The target is a VOC domain-containing protein.

Target sequence: MSLFITCPVESVERATAFYTALGWTLNTEMSDHNVSCFAIAPEQYVMLGSREMYASVGGVEELIGGPQTPSKVTVSFNLSSREAVDELVDRAGAAGGRIGDTDDYPFMYQRQFDDPDGYHYSPFWMKADADPTA

Starting minibinder sequence: SGLARRLLYKIDAVELAIAVGEQWIAEGERQGSPYLVDPKGEVSMSMPEILRDVAALKRRLAELEAMYREALRRQ

This is the structural model for those sequences.
């Protein structure tokens, strides 16, 4: 099964630059001038679509909101290490995203960022292999 | 408001952490062990520690939810 998360954006070109800077892979076969498709992981995609594309599939453009509107969805995913979480979030900040909170729990490390269009992400690391005696 | 947004996102983060912790608790109960081993068979975590941490997160969640409701009343 594949997962596609469709996010209408103000500028497909600007969104494409941001997600490229995150280090995610553009799927050129599923992208065009109205939508850029980025793989977060195998078979897991974020679709950055124009407002026109969104309207063409039945979206209501007036309900999209702007960069300051709180996201109705948080996209959370696990990464393999603390360093992978930090690298992703730091790239997001450097590319013009907004860095959110950091939470360091005994069993989990998680951070947060918004993309420039206000979509909210929470990458995390499950500390299942931590060794406090190391 | 900016405070309400930050509280909403903190609540989401804490809810996720509780769900992850509860998933570990359920796995430890299935194994019948006071320790958890990750899927790769390395590093175990103490069940009492996870139980304690999840309970603390649930208390923190209740506090954050009260703060969020208060922040909304001020809008």

However plausible they look, the structures and binding effects described here were all computed, not measured.

The first design combined Y to Q at position 9 with V to N at position 43: probably a wash for predicted binding. On the binder's first helix, Y9 had hydrogen-bonded to the backbone of target S71 and, through its own backbone, to target Q112, while resting against H120. Glutamine kept only the H120 contact, and binder loop position 43 had no lasting contact in either form. The lost bonds did not show in the outcome, and the start remained the reference, the best design so far.

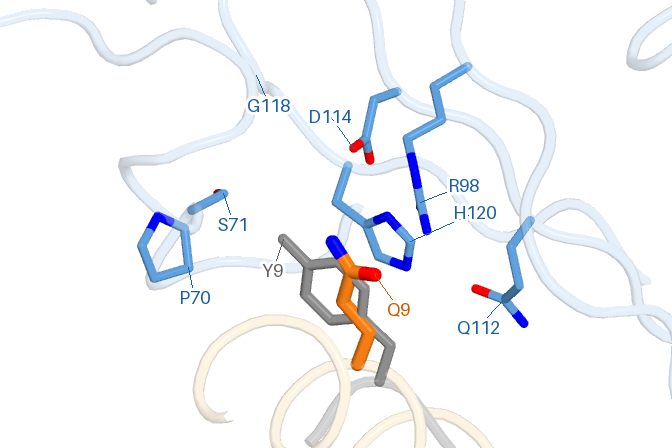
Y to Q at position 9, with the old side chain gray, the new one orange, and target residues including S71, Q112 and H120 blue. Throughout, dashed lines are the polar contacts of just the one model drawn; the text follows the consensus of the predictions, so the two can differ.

Next came R to V at position 5 with Y to F at position 9, which was predicted to hurt binding. Binder R5 had hydrogen-bonded to target Q68 and leaned on P70. Valine cannot make that bond, and phenylalanine lacks the tyrosine hydroxyl, but this design could not be placed reliably on the target, so neither loss could be singled out. The reference stood.

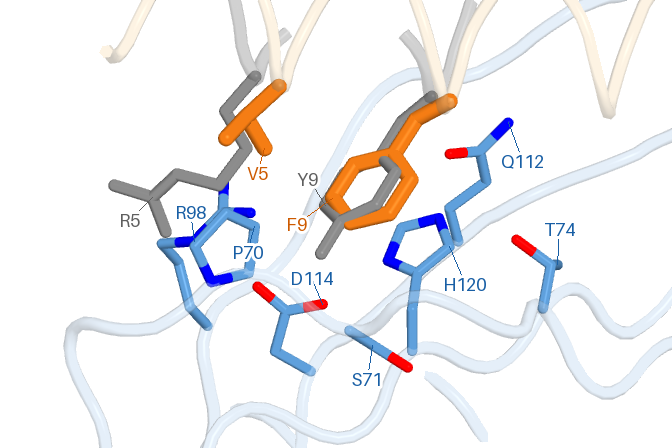
R to V at position 5 and Y to F at position 9, near target P70, S71 and H120.

The binder carrying W to Y at position 24 and S to I at position 44 far outperformed the reference in predicted binding. Tyrosine kept the tryptophan's contacts with target M126 and A128, added F107, and hydrogen-bonded to the A128 backbone. On the binder's second strand, I44 settled against target K127 and A128, where serine had made no steady contact. Either substitution could have tightened the hold on this target loop, and both went into the new reference.

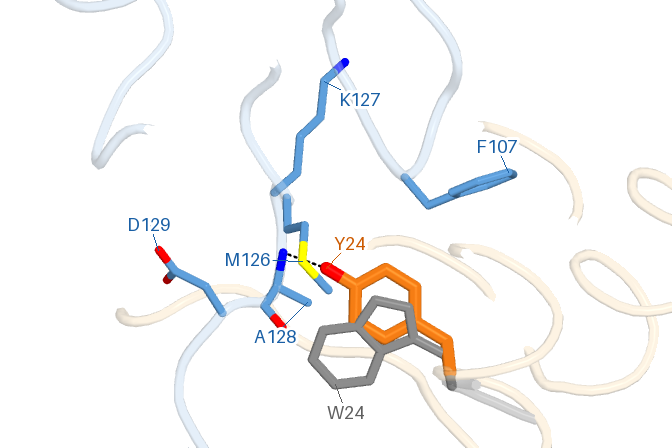
W to Y at position 24, beside target F107, M126 and A128.

Changing L to K at position 8 and L to V at position 64 helped modelled binding. Binder L8 had only grazed target P70 and S71, whereas lysine donated a hydrogen bond to the S71 backbone. Binder Y9 and D12 also gained packing on target S71 and T74 respectively, though Y9 lost its bond to target Q112. Position 64 stayed off the interface, making lysine the likelier contributor, but the two were not separated. Both were carried forward.

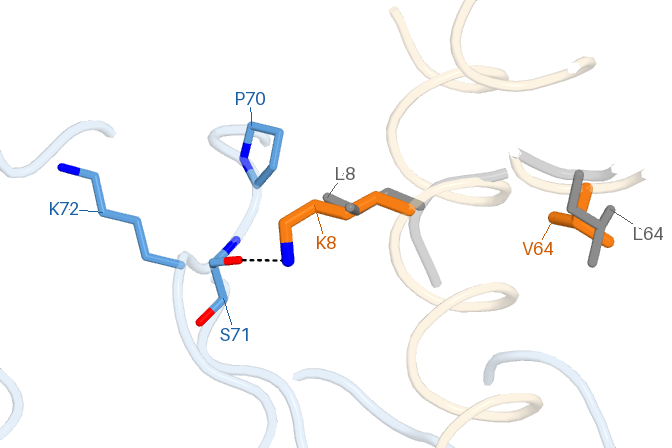
L to K at position 8 and L to V at position 64, with target P70, S71 and K72.

The variant with Y to N at position 9 was predicted to bind worse and was dropped. Asparagine still touched target H120 but lost both the packing and the hydrogen bond at S71. Glutamine had given up that bond without evident cost in an earlier background, so the bond alone is an incomplete explanation; asparagine's shorter reach may have mattered.

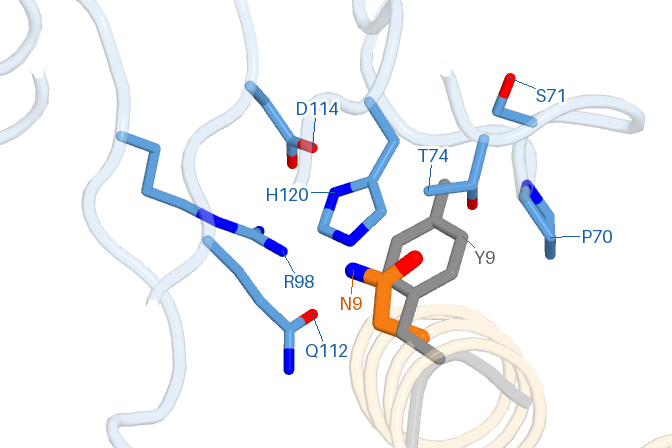
Y to N at position 9, near target S71, Q112 and H120.

With Q to R at position 31 and D to N at position 38, binding was expected to be comparable. Binder R31 made a new salt bridge to target D131, while position 38 stayed at the fringe near target K127. Binder S33 and P34 meanwhile lost contacts with the target's tail, possibly cancelling the gain. The reference did not change.

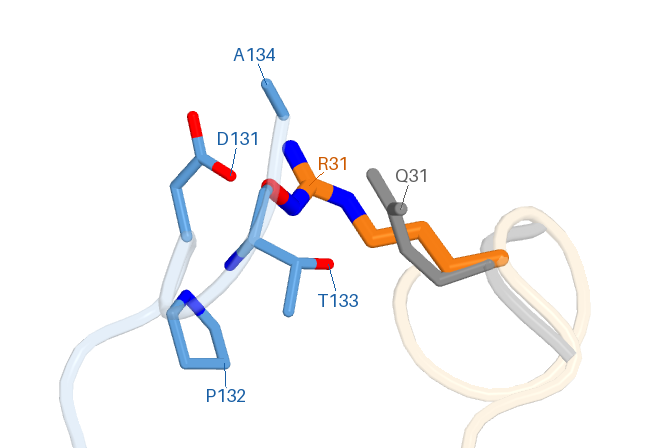
Q to R at position 31, alongside target D131 through A134.

Y to F at position 24 gave a probable impairment in predicted binding. The ring still lay against target F107, M126 and A128, but the hydrogen bonds to the K127 and A128 backbone were gone, as were the tail contacts of binder S33 and P34. Since only a hydroxyl had been removed, this suggested that tyrosine's polar tip was useful, and Y24 stayed.

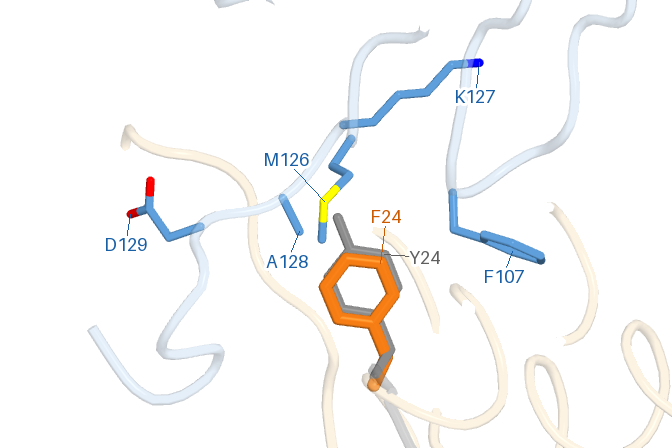
Y to F at position 24, among target F107, M126, K127 and A128.

Then there was Y to K at position 35 with M to R at position 45, which left predicted binding about the same. Binder position 35 lost a backbone-to-backbone hydrogen bond with target D131, and R45 kept methionine's contact with target P106 but not F107. Those contacts appeared dispensable, though neither substitution was adopted.

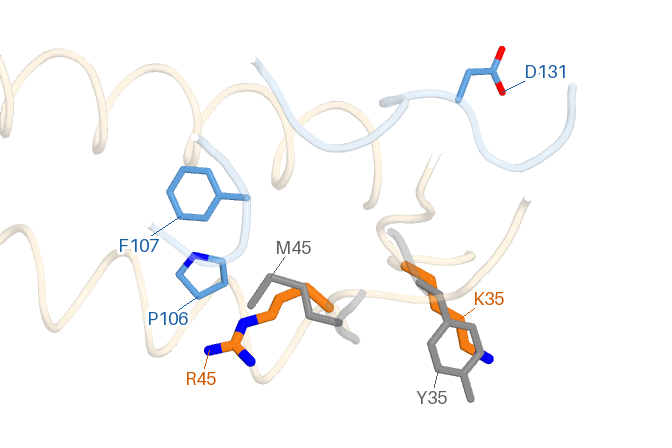
Y to K at position 35 and M to R at position 45, with target P106, F107 and D131.

A design carrying I to L at position 50 outperformed the reference in computed binding and replaced it. From the binder's second helix, both side chains rested on target F107, so the contacts did not explain the gain. Leucine generally suits a helix better than the beta-branched isoleucine does, which may have helped.

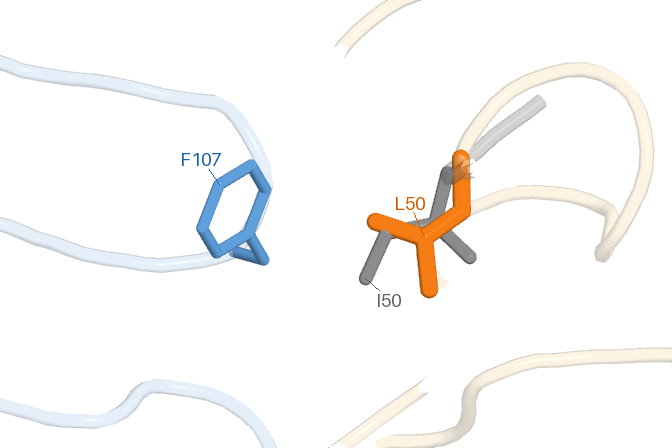
I to L at position 50, next to target F107.

Changing A to D at position 13 and Y to W at position 24 hurt predicted binding badly. Binder A13 had made just a backbone hydrogen bond to target Q110. Aspartate bonded to target Q112 and S122 but brought its negative charge close to target D103. Tryptophan preserved the packing at position 24 while losing the bond to the target's A128 backbone. Repulsion and the missing bond could both have contributed, and the pair was discarded.

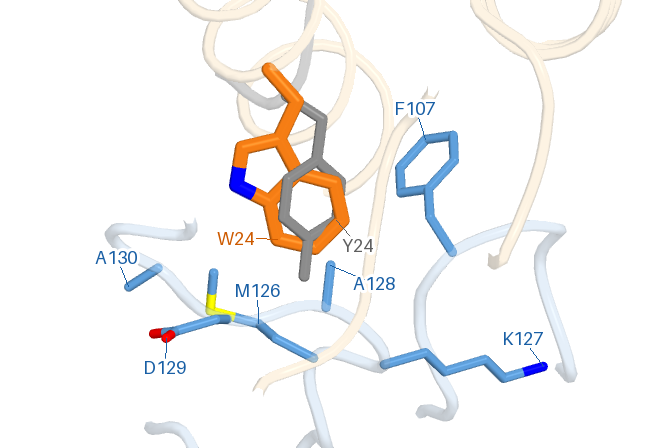
Y to W at position 24, against target F107, M126 and A128.

The variant with G to W at position 21 bound far worse in the prediction and was not kept. Glycine had scarcely reached target F107. Tryptophan lay against it, but binder Y24 lost both F107 and its bond to target A128, and binder V20 lost target M108. The bulky ring probably crowded its neighbours out of place.

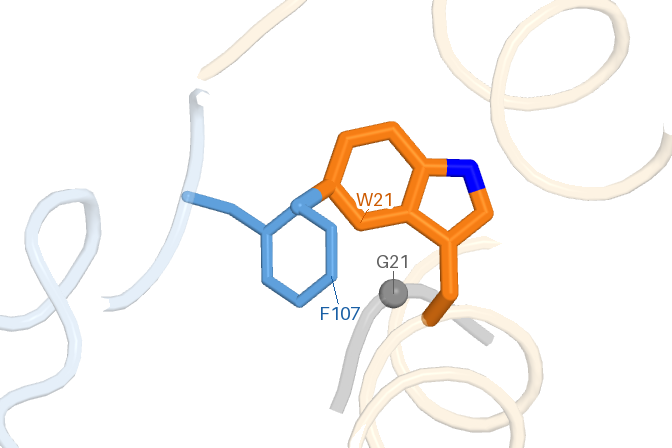
G to W at position 21, beside target F107.

With R to Y at position 5 and L to W at position 16, binding was expected to be much poorer. Binder Y5 traded arginine's bond to target Q68 and salt bridge to D114 for hydrogen bonds to target R98 and D114. Binder W16 added target S76 to leucine's contacts with M108 and F124. Yet binder K8 and Y24 both lost their bonds to the target backbone, as though extra bulk had shifted the helix. The blame could not be divided, and the reference held.

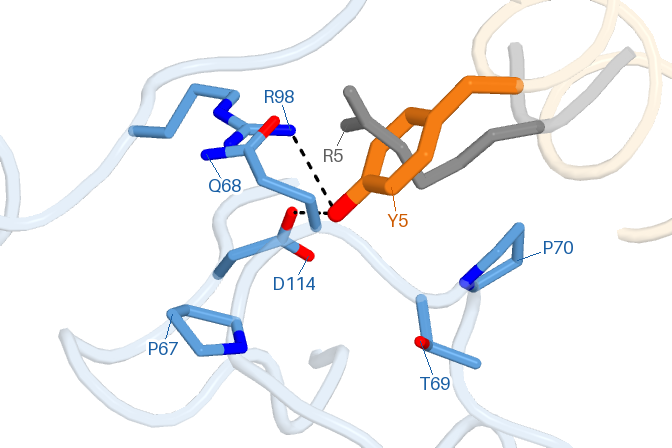
R to Y at position 5, near target Q68, P70, R98 and D114.

A to D at position 13 with V to L at position 14 was a probable setback for modelled binding. Binder L14 reached target Y105 more fully than valine had, while D13 again bonded to target Q112 and S122 and sat near D103. Binder L16 and V20 each lost some packing, and Y24 lost its bond to target A128. Both designs containing D13 were thus rejected, consistent with a cost to placing a carboxylate there, although it was never tested alone.

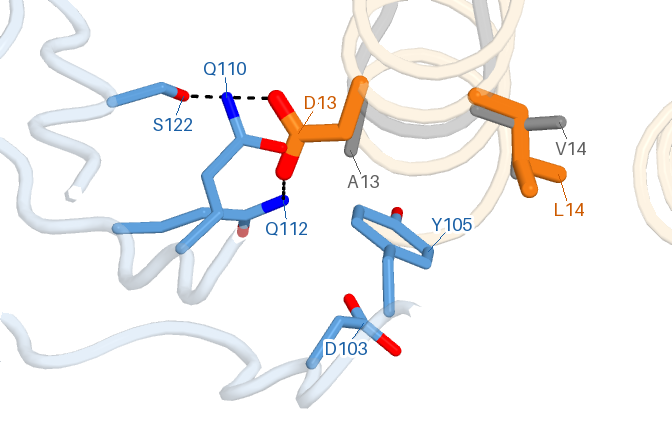
A to D at position 13 and V to L at position 14, with target D103, Y105, Q112 and S122.

Next was L to M at position 36, which was predicted to hurt binding. From the binder's first strand, methionine extended leucine's contact with target A128 to D129 and A130, while the distant salt bridge between binder R6 and target D101 disappeared. The local contacts offered no clear explanation. Leucine was retained.

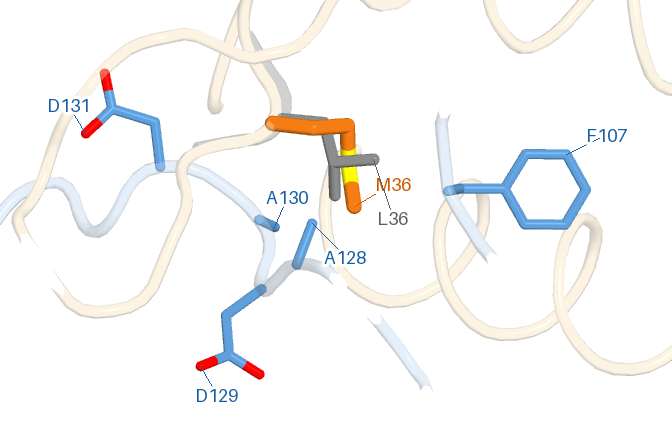
L to M at position 36, along target A128, D129 and A130.

The binder carrying L to T at position 16 roughly matched the reference in predicted binding, without replacing it. Threonine kept the contact with target F124 and gave up M108. A smaller, partly polar side chain was apparently enough against these target strands.

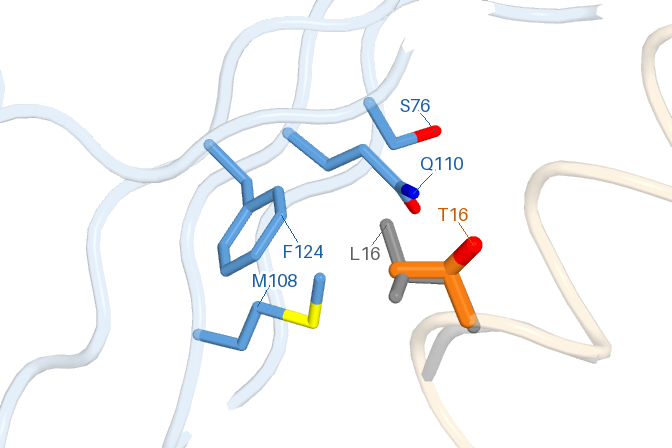
L to T at position 16, facing target S76, M108 and F124.

Changing V to I at position 20 and Y to M at position 24 hurt computed binding. Isoleucine added target F124 to valine's contacts with F107, M108 and M126. Methionine touched target F107 and P132 but let go of M126 and A128, including the backbone bond. Losing tyrosine would fit the other results at position 24, though an effect of I20 could not be excluded. Neither was kept.

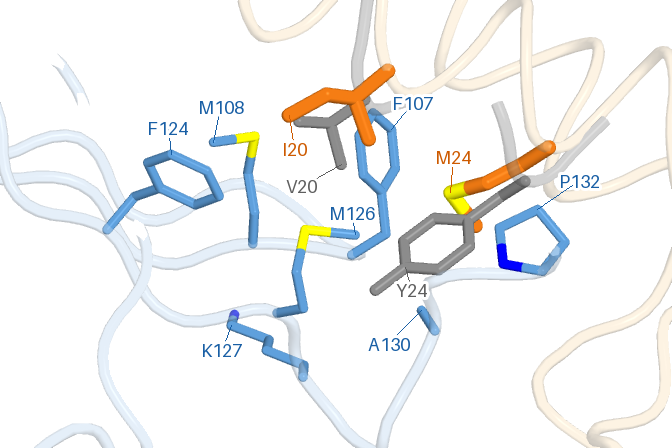
V to I at position 20 and Y to M at position 24, among target F107, M108, F124, M126 and P132.

The variant with R to S at position 5 and I to L at position 44 was predicted to bind about as well, leaving the reference in place. Serine still touched target P70 but lost arginine's links to Q68 and D114, perhaps offset by removing a positive charge near target R98. Leucine lost target P106 while holding K127 and A128.

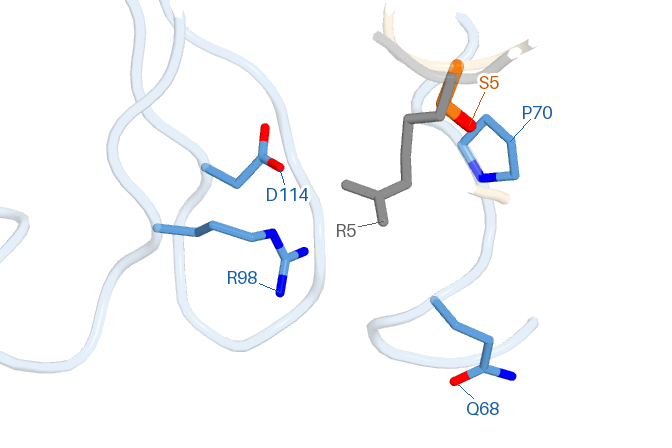
R to S at position 5, with target Q68, P70, R98 and D114.

With D to A at position 12 and Y to R at position 24, binding was expected to be far poorer. Binder D12 had both packed against and hydrogen-bonded to target T74, which alanine hardly reached. Arginine merely brushed target M126 and lost tyrosine's other contacts. Two anchoring points seemed to have gone at once, so the share of each was unknown, and the design was set aside.

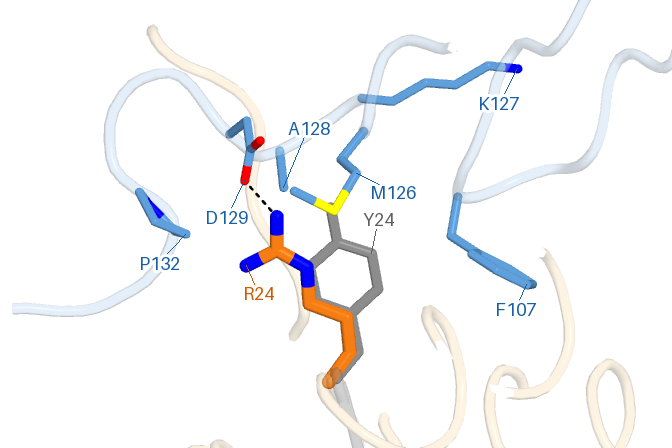
Y to R at position 24, near target F107, M126 and A128.

The best design overall was the one that introduced I to L at position 50. It also carried L to K at position 8, W to Y at position 24, S to I at position 44 and L to V at position 64. Its interface was modelled with confidence, and its predicted binding was far better than that of the start.

Final sequence: SGLARRLKYKIDAVELAIAVGEQYIAEGERQGSPYLVDPKGEVIMSMPELLRDVAALKRRLAEVEAMYREALRRQ

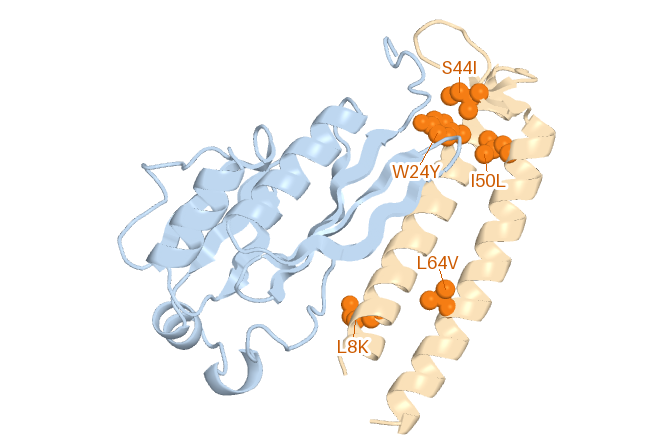
The whole final complex, with the target pale blue, the binder pale orange, and side chains that differ from the start as orange spheres.

Taken together, the predictions favored a binder that covered the target's hydrophobic F107, M108, F124 and M126 and hydrogen-bonded to the backbone of the loops on either side. The clearest preference was tyrosine at binder position 24, offering a ring for packing and a hydroxyl for the target's A128 backbone. Around it, the favored binder had moderately sized hydrophobic side chains: leucine at 36 and 50, each supported by a single substitution, along with valine at 20 and isoleucine or leucine at 44. At the other end of the first helix, binder K8, Y9 and D12 supplied hydrogen bonds to target S71 and T74, although K8 and D12 were only examined in paired substitutions. Binder positions 5 and 16 tolerated smaller residues, and contacts with the target's tail seemed to count for little.

The predictions argued against replacing binder Y24, putting asparagine at 9 or methionine at 36, and filling the space at G21 with a large ring. Less directly, they also disfavored an acid at binder position 13, close to target D103, and large aromatics at binder positions 5 and 16 together.